The target is Immunity protein 53 from Dyadobacter, or possibly one domain of it: MTLPQTYLQTGWGDSVDDVDMEDVSWAISETIEMDDEHGVFWVGIFVGDFEVTLEAKKDLTVTGIFNEDEDENVEAKFANWIEIEELYKVFLTKDFDQVRATLKAR

The starting binder is a nanobody (VHH): QWQLVESGGGLVQAGGSLRLSCTASGFTIEVYAMGWYRQTAGNEREWVAFIAARNRTNYADSVKGRFTISRDNAKNTVYLQMNSLKPEDTAVYYCATNVTRKENRPRPDLYWGQGTPVTVSS

Modelled complex:
């Protein structure tokens, strides 16, 4: 058995492996319906020995976690879920430089 | 075939401690949220805790400060350290994960084991 390269987990304890944009769209829809305490999901991508994570909350706050010590976290508030969904498309292509730049520009 | 096997339950006096283990086979726990649940006779199961990627954890209010969930990815094992046990913690404890695999999307599958009984006496 092989370790999936990508995963999605939710603030209410669900998991998805081998993530694509249908999974992200599902997680967005579920997050919108959740209470504020549980309304969050995150996608992780393994790149060699490290992991990059992109987290989205119901209040439209998105956090990029680019190393294990979390002192390189970048956080931004988005205007809508359409923009967040577009960022996840970029994230799933592993263009982490563009994801970081987008977060920093907001 | 995915399997979860719990162990470590038993009889303990109030105020005591137990450490439960849950070993997974057929999959690696690293990328899945893993949970502990408990069930008393005649009642629905109650969520206790979960652990997720980057060691994100959450606990039911009834166990916060007394129970600690952890994992060892190399052993493919999740732990529940239960301290300051009370008679109301008496239950069968289950390890579980609720996972949507690519071939079953969007329908999740719930995987859990046979359980390990814990009795806390006065």
């Amino acid at each position: 058995m092989t370790l999936p390269q990508t995963y999605l987990q939710t603030g209410w304890g669900d998991s998805v492996d081998d993530v694509d944009m249908e999974d992200v769209s599902w997680a967005i829809s579920e997050t919108i319906e959740m209470d504020d305490e549980h309304g969050v999901f995150w996608v992780g991508i393994f790149v060699g020995d490290f992991e990059v994570t992109l987290e989205a909350k119901k209040d439209l706050t998105v956090t990029g976690i680019f190393n294990e010590d979390e002192d390189e976290n970048v956080e931004a508030k988005f205007a809508n879920w359409i923009e967040i969904e577009e960022l996840y498309k970029v994230f799933l292509t592993k263009d982490f430089d563009q994801v970081r730049a987008t977060l920093k520009a907001r | 075939q995915w399997q979860l096997v719990e162990s470590g339950g038993g009889l303990v006096q109030a105020g005591g401690s137990l450490r439960l283990s849950c070993t997974a086979s057929g999959f690696t726990i690293e990328v899945y949220a893993m949970g502990w649940y408990r069930q008393t006779a005649g009642n629905e199961r109650e969520w206790v805790a979960f652990i997720a990627a980057r060691n994100r954890t959450n606990y039911a209010d009834s166990v916060k400060g007394r129970f600690t969930i952890s994992r060892d990815n190399a052993k493919n094992t999740v732990y529940l350290q239960m301290n300051s046990l009370k008679p109301e913690d008496t239950a069968v404890y289950y390890c579980a994960t609720n996972v949507t695999r690519k071939e079953n999307r969007p329908r999740p599958d719930l995987y859990w084991g046979q359980g390990t009984p814990v009795t806390v006496s006065s």

The site centres on the target's strand residues G13 to D17, where the nanobody makes backbone hydrogen bonds to S15. One flank offers the target's hydrophobic L3, P4, Y7, W42, F46 and I65, with acidic E51 and E55 nearby. The other carries an acidic run of D18, D20, E22 and D23. Numbering is sequential along each chain and follows no antibody scheme.

All structures and binding outcomes here are predictions, with no affinity measurements behind them. Each trial applies one or two changes to the parent sequence, meaning the best design up to that point, and is judged against it.

## Trial 1: E30R and N98R

In the binder's CDR1, E30 only grazes target L3 and F46, while N98 in CDR3 hydrogen-bonds to target D14 and the S15 backbone. Changing both to arginine is predicted to improve binding. R30 rests against target F46, and R98 forms a salt bridge with D14 while keeping the backbone bond. Positive charge probably suits this acidic surface, although the two contributions cannot be separated. Both changes are carried forward.

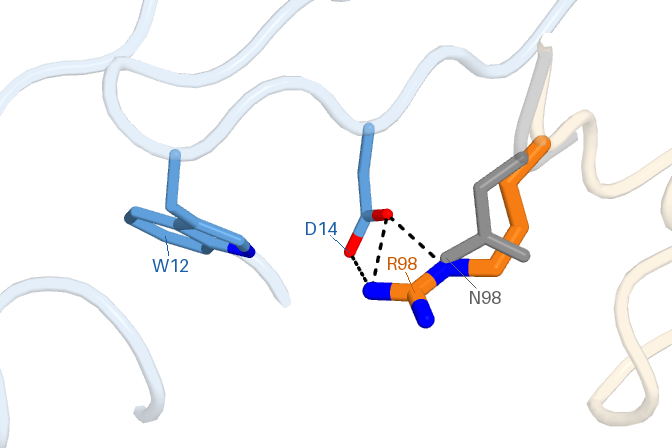
N98R beside target W12 and D14, with the old side chain gray, the new one orange and target residues blue. The close-ups each come from a single predicted structure, whose polar contacts are dashed; the text counts only contacts that most of the models share.

## Trial 2: G26L

Leucine replaces G26, a CDR1 residue in marginal contact with target M1. The variant is superior by the score and becomes the parent sequence. L26 engages M1 just as faintly, so the contacts do not explain the gain.

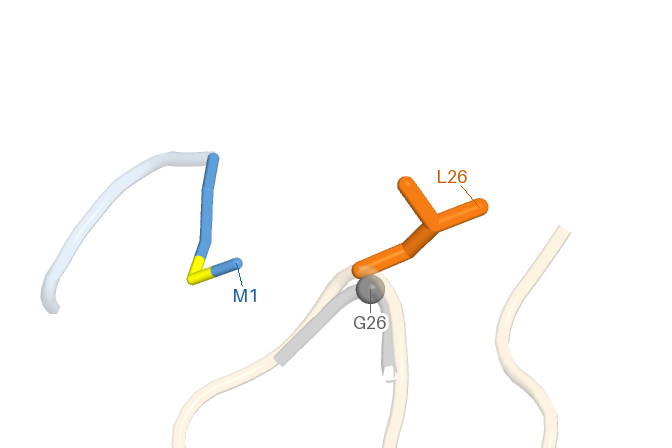
G26L near target M1.

## Trial 3: R54P and R98N

R54 in CDR2 contacts target E51, T53, I65 and N67 and forms a salt bridge with E70; R98 pairs with target D14. With proline at 54 and asparagine back at 98, the nanobody is less likely to bind, by the model. P54 makes no lasting contact, N98 trades the salt bridge for a hydrogen bond, and binder V99 leaves target S15. The loss of two charge pairs is a plausible cause.

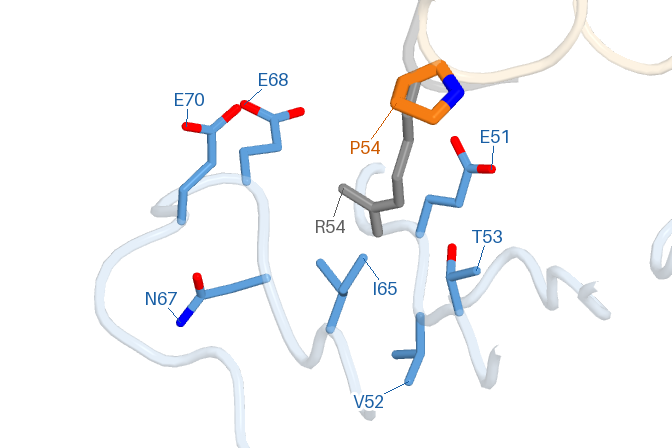
R54P among target E51, T53, I65, N67 and E70.

## Trial 4: L26E and Y32H

Glutamate replaces L26, at the fringe of target M1, and histidine replaces Y32, which lies against target S15 and D17 and hydrogen-bonds to D17. The pair is predicted to impair binding. E26 stays peripheral, H32 holds D17 but loses S15, and binder R105 no longer presses against target D23. The smaller ring, or added negative charge near an acidic target, may be responsible.

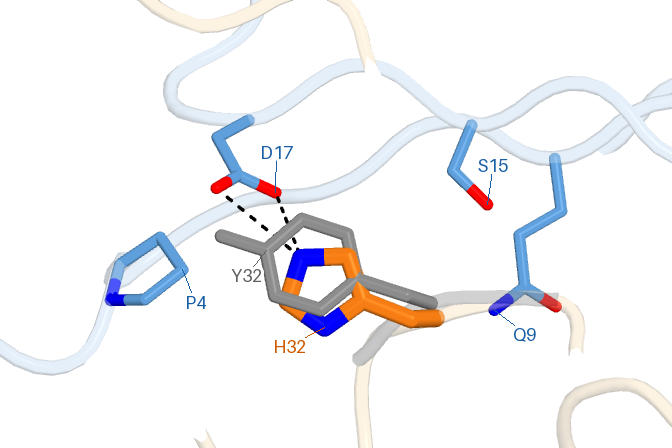
Y32H with target P4, Q9, S15 and D17.

## Trial 5: Y32W and K102A

This trial enlarges Y32, over target S15 and D17, and truncates K102 in CDR3, which touches target D18 and bonds through its backbone to D17. The result is far inferior by the score. No reliable complex is predicted, so crowding by tryptophan and loss of the lysine's charge are only conjectures.

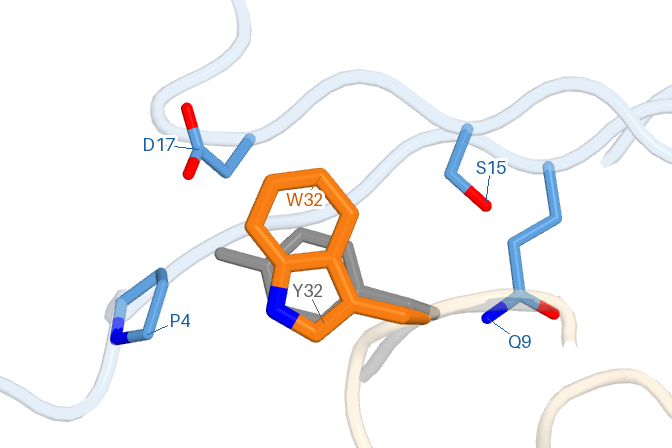
Y32W laid onto the parent's pose, with target P4, Q9, S15 and D17.

## Trial 6: L26G and R56Y

L26, still hardly engaging target M1, returns to glycine. In CDR2, tyrosine replaces R56, which leans on target W42 and forms a salt bridge with E55. By the model, this variant is more likely to bind. Y56 contacts target G11, V40 and W42 and hydrogen-bonds to the E37 backbone. Binder A53 and R54 also reach W42, and R30 gains a salt bridge with target E51 as R54 releases it. The wider fit of the ring probably outweighs the lost charge pair, though it is not tested alone. Both changes enter the parent sequence.

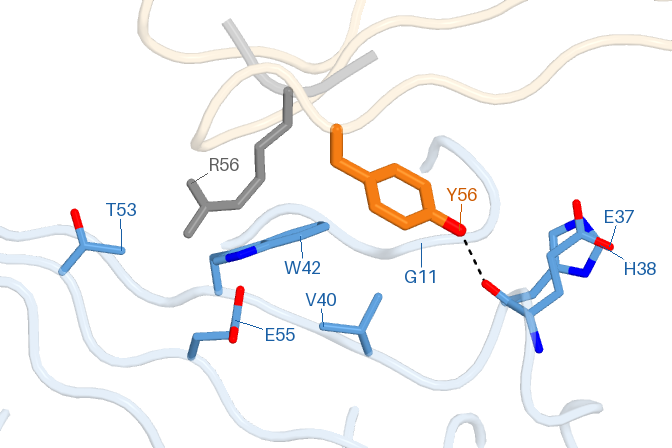
R56Y with target G11, E37, V40, W42 and E55.

## Trial 7: R54L and N58H

R54 now lies against target W42 and I65 and pairs with E55, while binder N58 hydrogen-bonds to target E37 and H38. Substituting leucine and histidine, respectively, is predicted to impair binding severely. L54 touches target W42, T53, E55 and I65 but cannot form a salt bridge, and H58 touches both of its partners but bonds only to E37. Extra packing seems a poor substitute for these polar interactions.

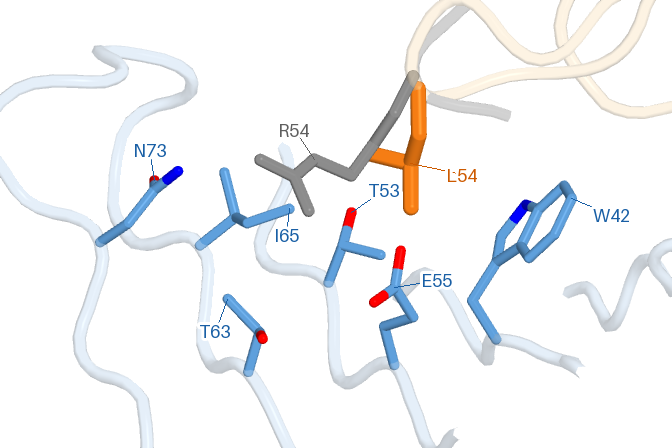
R54L facing target W42, T53, E55 and I65.

## Trial 8: A53S and K102G

Serine replaces A53, which touches target W42 and bonds through its backbone to Q9, and glycine replaces K102, next to target D18. By the score, the variant is markedly inferior. S53 adds hydrogen bonds to target Q9 and W42, and binder R101 pairs with D17, but G102 has no stable partner. Losing the lysine may remove useful charge and loosen CDR3, although a cost of burying serine's hydroxyl is also possible.

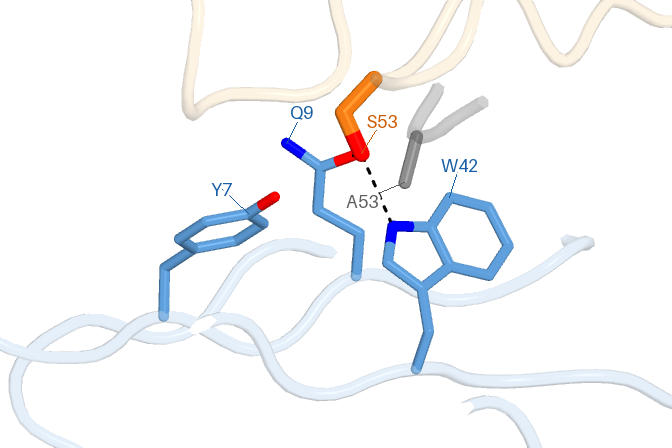
A53S with target Y7, Q9 and W42.

## Trial 9: R30S

R30 lies along target F46, pairs with E51 and makes a backbone hydrogen bond to Q9. Serine here leaves the nanobody much less likely to bind, by the model. S30 merely brushes target L3 and Q9, and binder A53 and R54 both lose W42. This single change isolates the arginine's value, which probably comes from a long chain that covers an aromatic ring and delivers a charge to an acid.

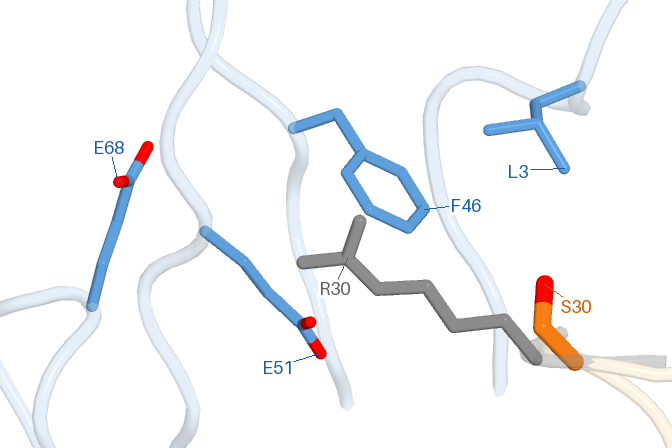
R30S near target L3, F46, E51 and E68.

## Trial 10: R98I and V99A

Two CDR3 neighbours become isoleucine and alanine: R98, which pairs with target D14 and bonds to the S15 backbone, and V99, which rests on S15. The changes are predicted to impair binding greatly. The nanobody cannot be placed with confidence, so its new contacts are unknown. Removing both charge and packing may undermine the pairing of CDR3 with the target strand.

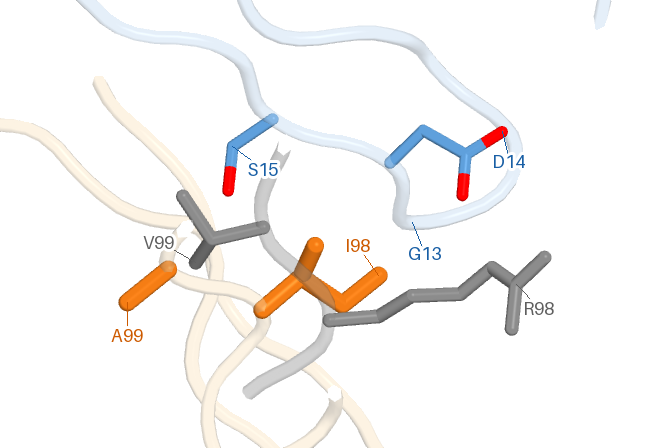
R98I and V99A with target G13, D14 and S15.

## Trial 11: R98H and R101L

Histidine replaces R98, the partner of target D14, and leucine replaces R101, which only skims target D17. This combination is inferior by the score. H98 bonds to the target backbone at G13 and S15 but lacks the salt bridge, and L101 makes no persistent contact. Binder K102 gains a salt bridge with target D23, while Y56 and N58 lose their bonds to target E37. Reduced positive charge along the acidic strand is a likely factor.

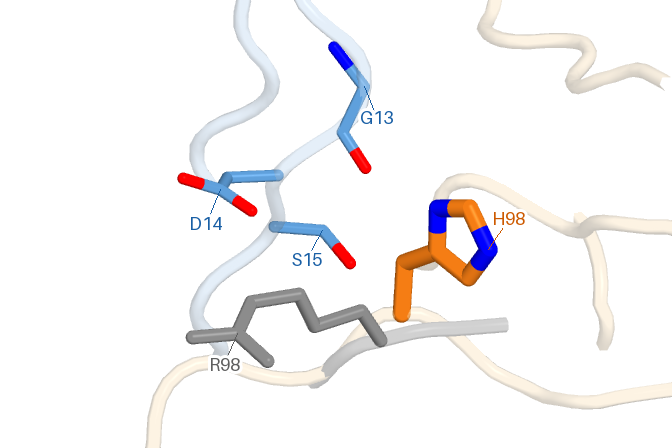
R98H beside target G13, D14 and S15.

## Trial 12: R54T

Threonine replaces R54, which contacts target W42 and I65 and pairs with E55. This change alone is predicted to impair binding sharply. T54 retains only W42, and binder A53 loses its own contact with that ring. Together with the proline and leucine variants, the result suggests that position 54 benefits from arginine's reach and charge.

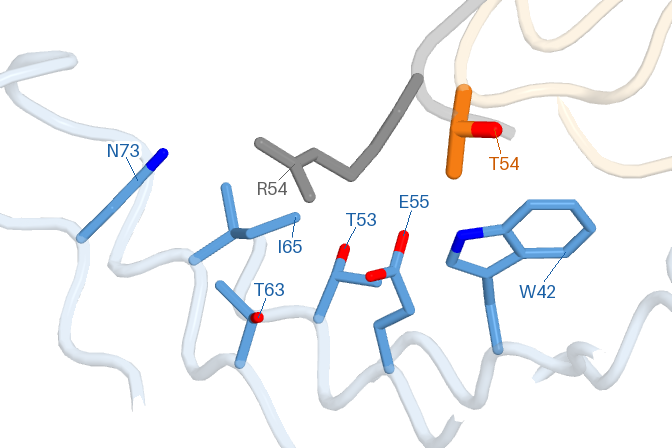
R54T with target W42, T53, E55 and I65.

## Trial 13: V31Y and Y32Q

V31 sits among target P4, Y7 and F46, with its backbone bonded to Q9, and Y32 covers target S15 and D17. With tyrosine at 31 and glutamine at 32, the design is far less likely to bind, by the model. The predicted complex is too uncertain to interpret. The larger residue may overfill the hydrophobic patch, and glutamine may lack the flat surface useful at 32.

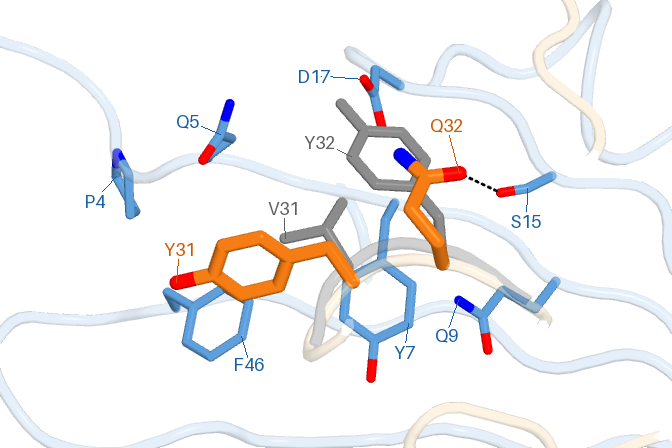
V31Y and Y32Q with target P4, Y7, S15, D17 and F46.

## Trial 14: V31L

Here V31, against target P4, Y7 and F46, grows by one carbon to leucine. The variant is inferior by the score. L31 keeps the same partners, but binder R30 loses target E51, and binder A53 and R54 lose W42 while finding other contacts. The extra bulk may shift neighbouring residues into a less favorable arrangement.

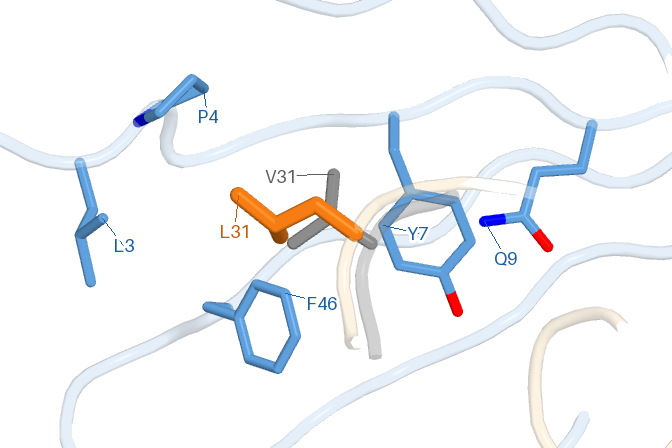
V31L among target L3, P4, Y7, Q9 and F46.

## Trial 15: T28W and L110Y

Tryptophan replaces T28, which touches target L3, and tyrosine replaces L110, a CDR3 residue without a regular target partner. Together they are predicted to improve binding. W28 spans target M1 and L3, whereas Y110 remains off the interface. Binder R101 gains a salt bridge with target D17, though several contacts lapse, including that of R54 with target E55. Broader coverage of the target's hydrophobic N-terminus is a plausible reason, but an indirect effect of Y110 cannot be excluded. Both changes are retained.

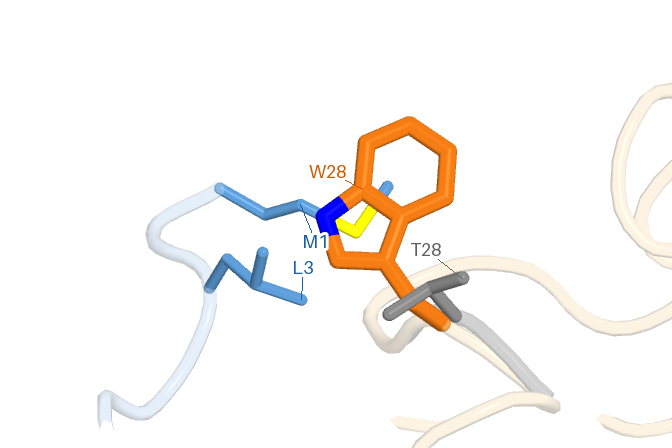
T28W beside target M1 and L3.

## Trial 16: W28M and A53T

W28, over target M1 and L3, becomes methionine, and A53, against target Y7 and W42, becomes threonine. By the model, the nanobody is now less likely to bind. M28 keeps both partners, and the threonine adds hydrogen bonds to target Q9 and W42. The contacts offer no clear explanation, although, as in trial 8, extra hydrogen bonds at 53 do not ensure a gain.

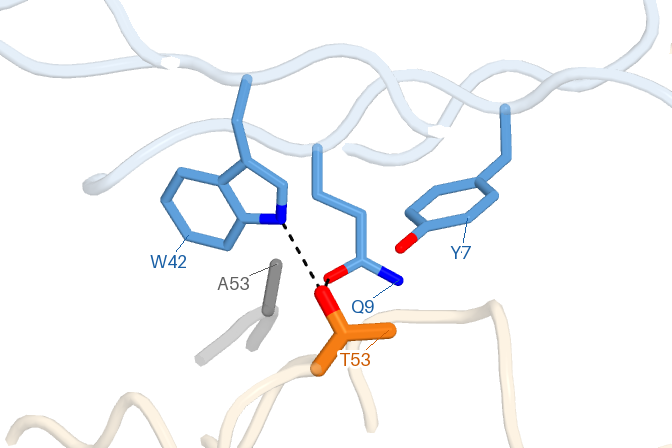
A53T with target Y7, Q9 and W42.

## Trial 17: R105K

R105 in CDR3 forms salt bridges with target D20, E22 and D23. Lysine in its place leaves predicted binding essentially unchanged. K105 keeps D23 and bonds to the target backbone at D17 and D18, while binder T100 gains contacts with V16 and D17. This acidic stretch appears to accommodate either positive side chain. The parent sequence keeps arginine.

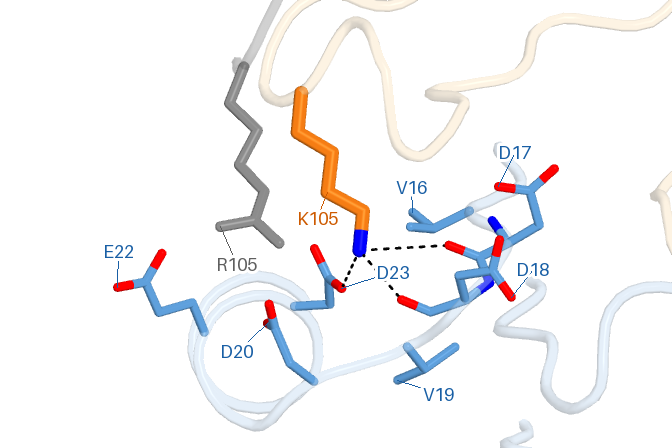
R105K along target D17, D18, D20, E22 and D23.

## Trial 18: F50V

Valine replaces F50, whose ring lies across target G11, W12 and G13. The variant is about equal to the parent sequence by the score. V50 scarcely reaches the two glycines, and binder N58 gains packing against target H38. Either the ring contributes little or the new contact compensates. The change is not carried forward.

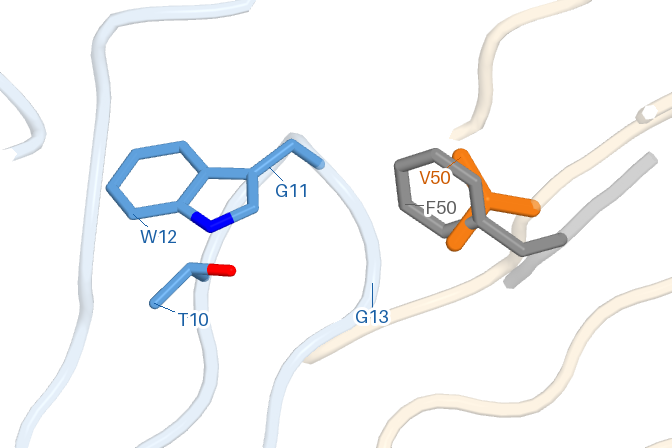
F50V over target T10, G11, W12 and G13.

## Trial 19: A53P and Y56R

Proline replaces A53, which touches target Y7 and W42 and bonds to Q9. Y56, in contact with target G11, E37, V40 and W42, reverts to arginine. The pair is predicted to impair binding substantially. R56 recovers the salt bridge with target E55 but keeps only W42 of the tyrosine's partners. P53 loses the bond to Q9, and binder R30 loses its links to target Q9 and E51. Proline's lack of a backbone NH and the removal of the aromatic ring may both contribute.

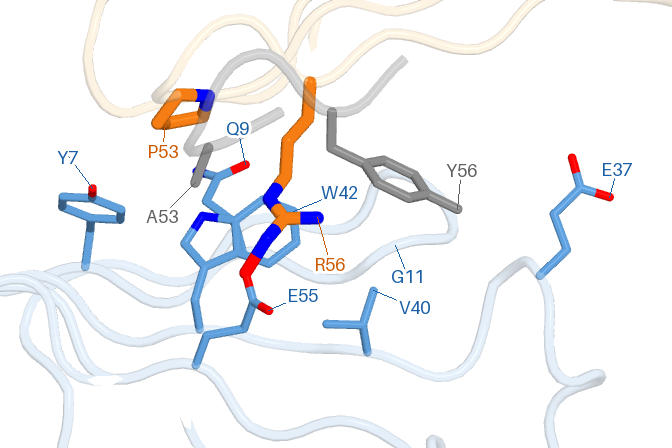
Y56R and A53P with target Y7, Q9, G11, E37, V40, W42 and E55.

## The resulting design

The best design overall comes from trial 15 and carries T28W, E30R, R56Y, N98R and L110Y. It is far superior to the start by the score, and its interface is predicted with confidence.

Its sequence is: QWQLVESGGGLVQAGGSLRLSCTASGFWIRVYAMGWYRQTAGNEREWVAFIAARNYTNYADSVKGRFTISRDNAKNTVYLQMNSLKPEDTAVYYCATRVTRKENRPRPDYYWGQGTPVTVSS

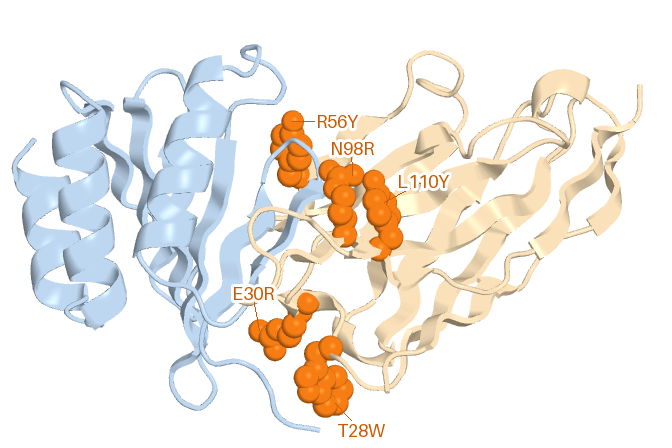
The final complex, with the target pale blue, the binder pale orange and side chains that differ from the start as orange spheres.

The predictions favor a binder that hydrogen-bonds through its backbone to target Q9 and S15 and surrounds those bonds with positive charge and well-fitted hydrophobic groups. Single changes support three binder positions most directly: arginine at 30, reaching target F46 and E51; arginine at 54, beside target I65, although its polar partners vary between models; and compact valine at 31, against target P4 and F46.

Paired changes point less firmly to arginine at 98 for target D14, lysine at 102 for the acidic run, tyrosines at 32 and 56, tryptophan at 28 and a small alanine at 53. Position 105 accepts arginine or lysine, and position 50 tolerates valine. The predictions disfavor shortening and neutralizing the interfacial arginines, enlarging residue 31, and combinations that put a hydroxyl at 53 or proline at 53 or 54.